Shaping a nanobody against a histidine kinase

The starting design is a nanobody modelled against a helix and the neighbouring strand of a histidine kinase from Eubacteriales, possibly a single domain of that protein. All structures and binding effects described here are inferred by computation, and none has been observed in an experiment.

Target: MSALENGAARLCPERFDFVAFLETVAGRLLIDTPEADFVLEYQLPEHPVYVNTDKGRMEQVLDNLIVNAKHNTSPGGILKLSLLEKEGLLDFSIFNQGTPIPEESLPKIWSKFYRDRNSKYSGSGLGLAIVAQVLGMQHLAYGAENHPGGVTFYFSIPTVK

Starting nanobody: QVQLVESGGGLVQPGGSLRLSCAASGSIFSRSWMGWYRQAPGKQRELVAHITSRGTTVYADSVKGRFTISRDNAKNTVYLQMNSLKPEDTAVYYCNEFPRRPNGVPVLVGGDDGSWGQGTQVTVSS

Numbering runs sequentially along each chain, with no antibody scheme. The binder's CDR2 loop lies along the helix: R54 forms salt bridges with target D17 and E23, T56 hydrogen-bonds to E23, and V58 rests on T24, G27, R28 and I31. In CDR1, W33 meets target E23, A26 and Y42, while framework L47 covers target L30 and I31. CDR3 follows the strand, with V107 and V109 pairing their backbones with target L40 and F38. This design is the first lead, and every edit is made on the binder.

What does Y59D/R100L do to the starting design?

It is predicted to weaken binding. Binder Y59 only grazes target I31, but R100 lies against target Y42 and hydrogen-bonds to its backbone, which a leucine side chain cannot do. That loss may matter, although the variant has no reliable pose to confirm it.

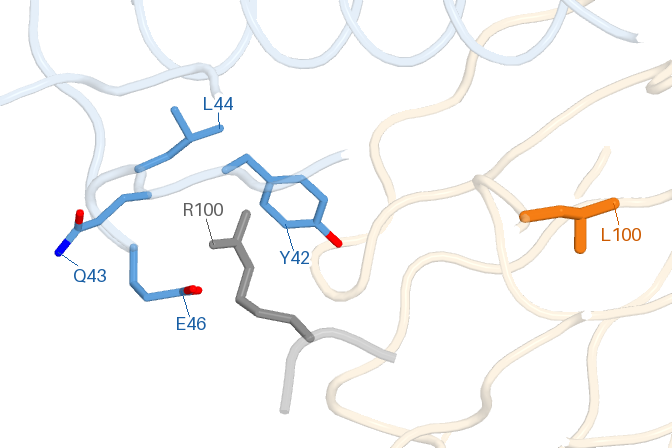
R100L is overlaid on the earlier pose near target Y42, Q43 and E46, with the old side chain gray, the new one orange and target residues blue. These views use one predicted model apiece and draw its polar contacts as dashes; the text follows the consensus of the predictions, so the two can differ.

How do two serines fare in T56S/V58S?

They are expected to hurt, and the starting design stays. Serine keeps the hydroxyl that binder T56 offers target E23, but has less carbon surface than V58 spreads over the helix. The model cannot place this design confidently, so lost packing is only a plausible cause.

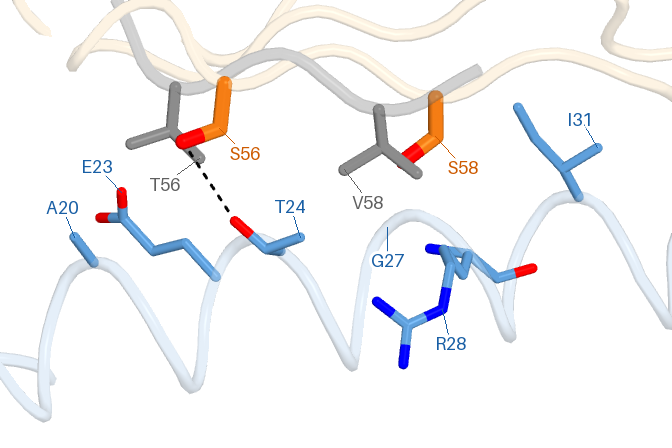
T56S and V58S are shown with target E23, T24, G27, R28 and I31.

What follows from L108P/V109L in CDR3?

Binding is predicted to strengthen, and this becomes the current lead. Binder position 109 gives up its backbone bond with target F38 and its packing on F38 and L40, and the new leucine meets target L30. P108 only brushes the strand, and binder R100 loses its bond to target Y42. Leucine against leucine, or a loop stiffened by proline, may outweigh those losses.

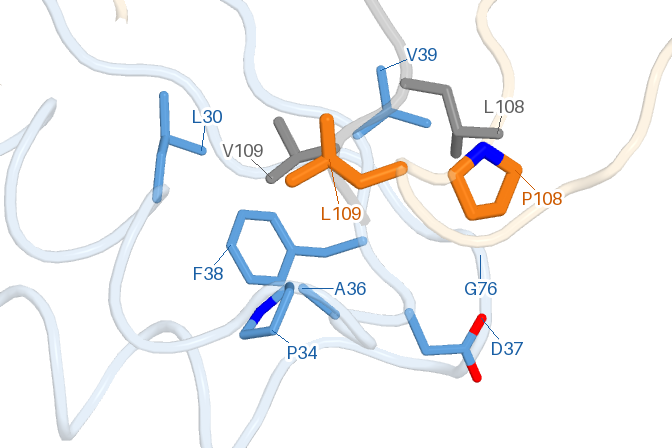
L108P and V109L appear beside target L30, D37, F38 and V39.

What about F98Y/P99V, earlier in the loop?

This pair is expected to hurt. In the current lead, the backbone of F98 hydrogen-bonds to target Y42, and P99 sits lightly by target L40 and Y42. An added hydroxyl or a freer backbone could disturb that arrangement, but no dependable pose shows which.

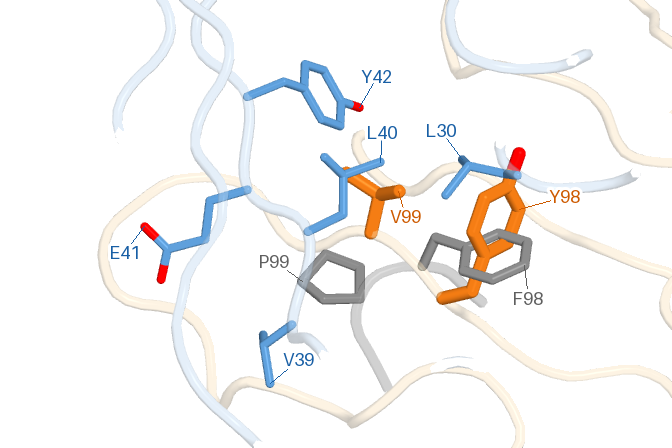
F98Y and P99V are drawn with target L30, L40 and Y42.

How does S32L/R101G compare with the current lead?

It is predicted to weaken binding greatly. Neither original residue keeps a steady hold on the target, and the variant's placement is uncertain, so contacts do not explain the result. Extra bulk in CDR1 or glycine's flexibility in CDR3 might alter the loops themselves.

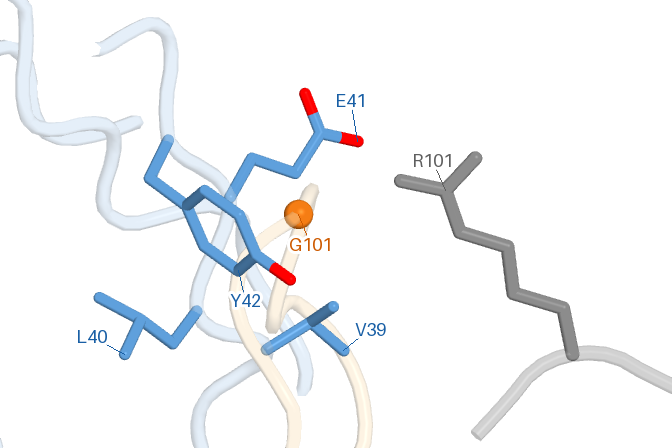
R101G is laid onto the earlier pose, with target V39 through Y42.

What happens with R54S/P106T?

The design is expected to hurt binding badly and has no trustworthy pose. Serine has neither the charge nor the reach with which binder R54 bridges target D17 and E23. Losing those bridges is a likely cost, though the proline resting on target V39 is replaced too.

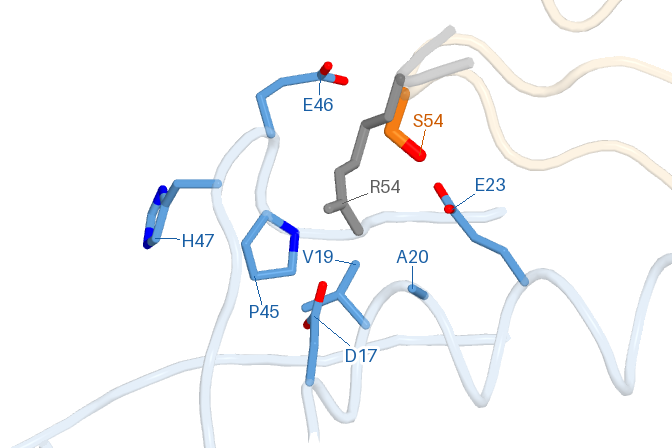
R54S is set on the earlier pose among target D17, V19, E23 and E46.

And with V105T/P106L?

These edits are predicted to strengthen binding greatly, and both join the current lead. Binder V105 has no lasting contact, whereas T105 lies against target E41 and hydrogen-bonds to Q43. L106 trades proline's contact with target V39 for a backbone bond with Y42. Threonine adds a hydroxyl and leucine has the backbone NH that proline lacks, so both plausibly suit this strand.

The pose also shifts. Binder R31 gains a salt bridge with target E46, R54 reaches target H47, and the Y59 backbone bonds to target R28, while W33 leaves target A26.

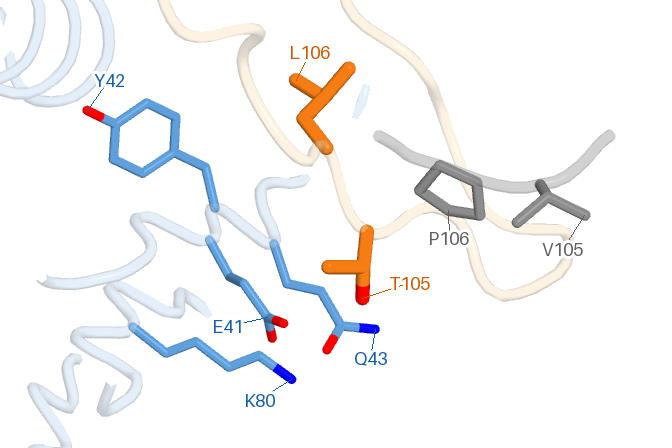
V105T and P106L are shown by target E41, Y42 and Q43, with the old binder laid onto the new pose.

What is the effect of N103P/T105A?

Predicted binding weakens sharply. Alanine loses the contacts of binder T105 with target E41 and Q43, and P103 loses asparagine's faint touch on Q43. The pose moves, and the newly gained contacts of binder R31, R54 and Y59 disappear, although P99 picks up target L40. This fits a role for threonine in setting the pose, but proline could also be reshaping the loop.

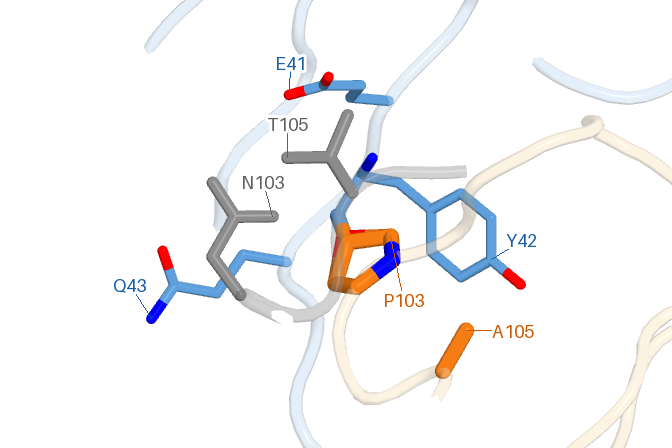
N103P and T105A appear near target E41, Y42 and Q43, with the old binder overlaid on the new pose.

How do the chemically similar replacements in R54K/N103Q perform?

They are expected to hurt a great deal, and no pose is convincing. Binder N103 hardly meets target Q43, so suspicion falls on R54. Lysine keeps the positive charge but lacks arginine's broad, flat guanidinium group, which may be needed to engage target D17 and E23 together.

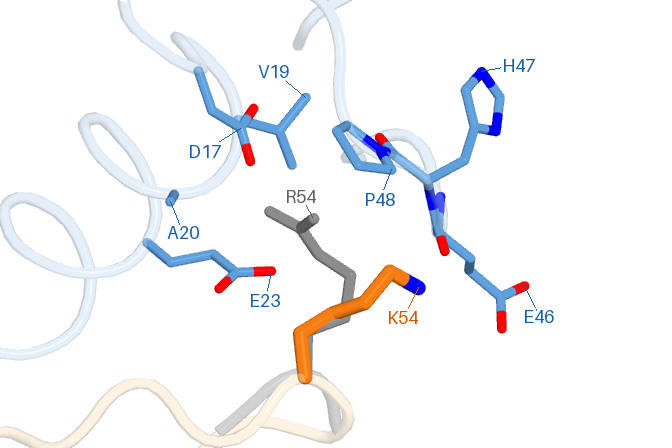
R54K is placed on the earlier pose beside target D17, V19, E23 and H47.

What does R54S/T56I do?

It is predicted to weaken binding severely, leaving the placement unresolved. The edits remove both the binder's charge facing target D17 and E23 and its T56 hydroxyl facing E23. Every design replacing R54 has fared much worse, which points to the arginine, although none changes it alone.

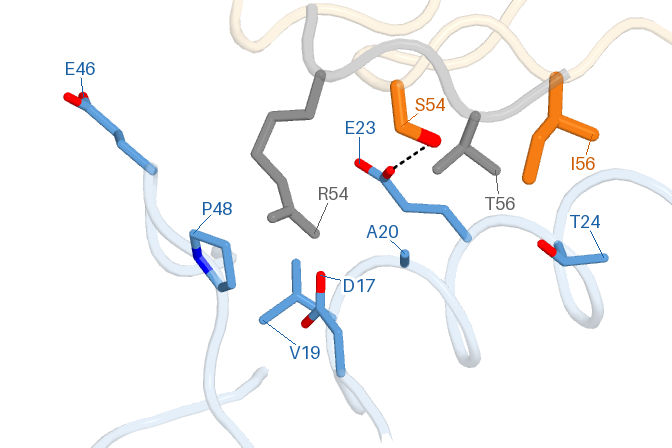
R54S and T56I are drawn with target D17, A20, E23 and T24.

Where does V58Q/L106I leave the design?

Predicted binding is about unchanged, so the current lead stays. Binder Q58 still rests on target G27 and R28, and exchanges valine's packing on T24 and I31 for a hydrogen bond to the T24 backbone. I106 keeps the backbone bond with target Y42, which needs no particular leucine shape. Both positions appear to have some latitude.

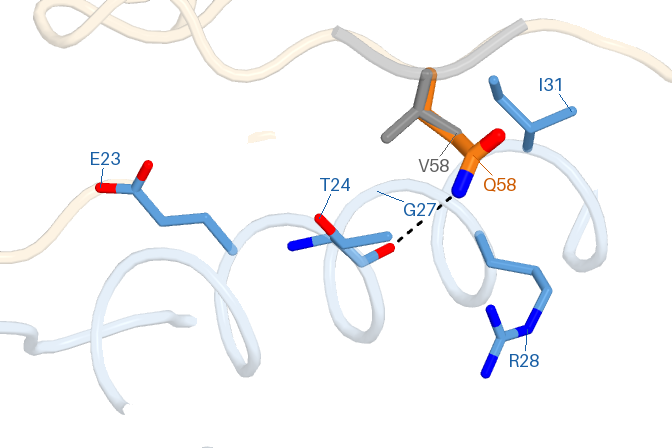
V58Q is shown against target T24, G27, R28 and I31.

What comes of N103W/L106N?

This design is expected to hurt substantially. Asparagine could in principle keep the backbone bond of binder L106 with target Y42, so that contact does not explain the drop. Tryptophan may crowd the loop near target Q43, or asparagine may favor another backbone shape, but there is no firm pose to judge from.

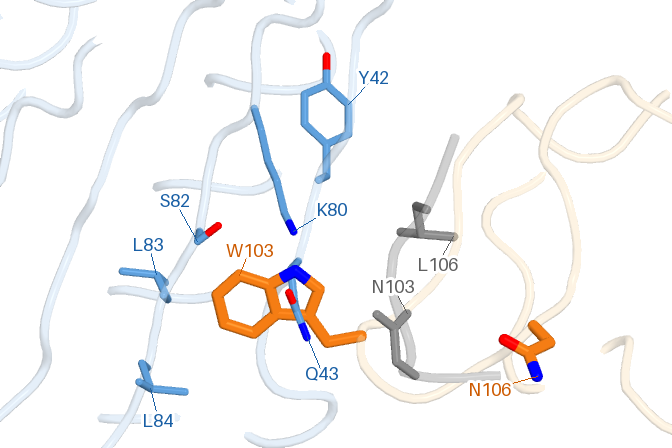
N103W and L106N are laid onto the earlier pose near target Y42, Q43 and K80.

How does the triple edit T56V/N103D/P108F fare?

It is expected to help and becomes the current lead. Binder V56 loses threonine's hydrogen bond to target E23 but packs against A20 as well as E23 and T24. F108 keeps proline's contacts with target L30 and L40, drops Y42, and adds a backbone bond with L40. D103 stays at the fringe by target Q43. Elsewhere, binder L109 gains target V39 and H50 leaves target G27. Wider helix packing and extra strand pairing may both contribute.

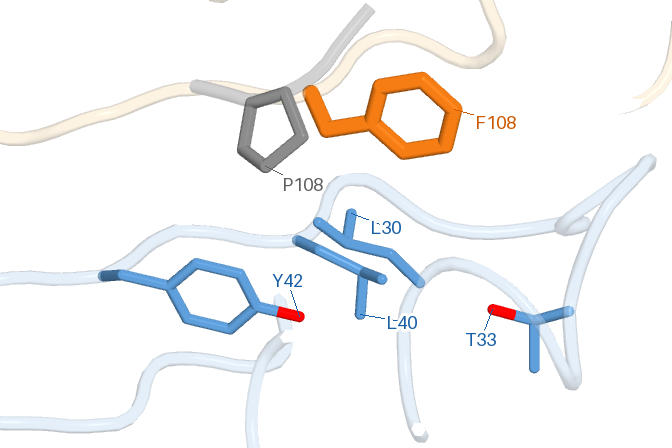
P108F appears with target L30, T33, L40 and Y42.

What changes with Y59M/D103E?

Binding is expected to stay much the same, and the edits are not kept. Binder M59 skims target I31 as tyrosine does, while E103 loses the faint contact with target Q43. Binder W33 gains packing on target A26, and H50 on G27 and L30, with no clear net benefit.

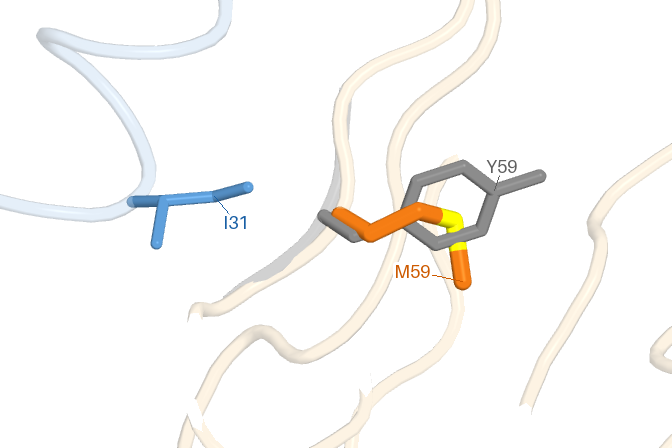
Y59M is shown next to target I31.

What does V107N/F108P do?

It is predicted to strengthen binding, and both edits are carried forward. The local contacts offer little explanation: binder N107 only brushes target L40 and E41, where valine packs against E41, and P108 trades phenylalanine's packing and backbone bond for contact with target V39. Farther away, binder W33 moves from target E23 to A26, H50 regains target G27, and R54 meets target E46. The loop may be letting the rest of the interface settle better.

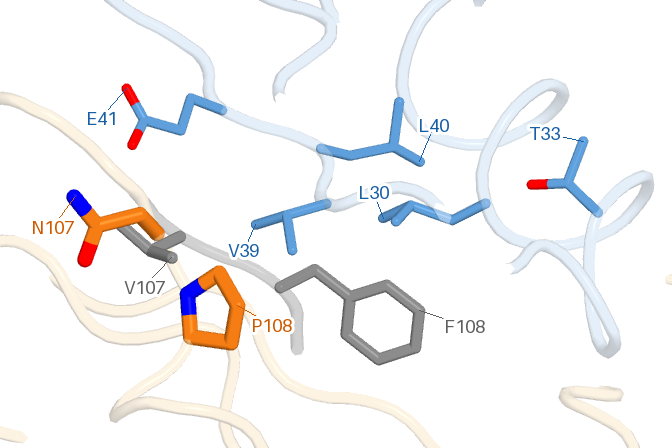
V107N and F108P are drawn with target L30, V39, L40 and E41.

That design is the best overall, with a confidently modelled interface and much stronger predicted binding than the start. It carries T56V/N103D/V105T/P106L/V107N/L108P/V109L.

Final nanobody: QVQLVESGGGLVQPGGSLRLSCAASGSIFSRSWMGWYRQAPGKQRELVAHITSRGVTVYADSVKGRFTISRDNAKNTVYLQMNSLKPEDTAVYYCNEFPRRPDGTLNPLGGDDGSWGQGTQVTVSS

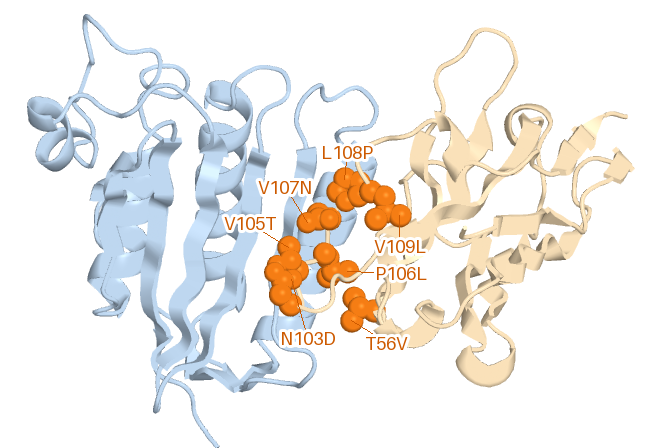
The whole final complex shows the target in pale blue, the binder in pale orange, and side chains that differ from the start as orange spheres.

What does this target want from a binder?

The predictions favor arginine at binder position 54, facing target D17 and E23, and in the final model binder R31 and R100 add salt bridges with target E46. Along the helix they favor compact packing side chains such as valine at 56 and 58, alongside binder W33 and L47, with glutamine apparently tolerated at 58. At the strand they favor threonine at 105 together with leucine or isoleucine at 106, whose backbone pairs with target Y42. Proline and phenylalanine at 108 each appear in improved designs, so that choice seems to depend on its neighbours.

They argue against replacing R54, even with lysine, shrinking 56 and 58 together to serine, and assuming that residues with little target contact, such as binder S32 and R101, are free to change. Because the edits always come in combination, each preference for a single position remains an inference.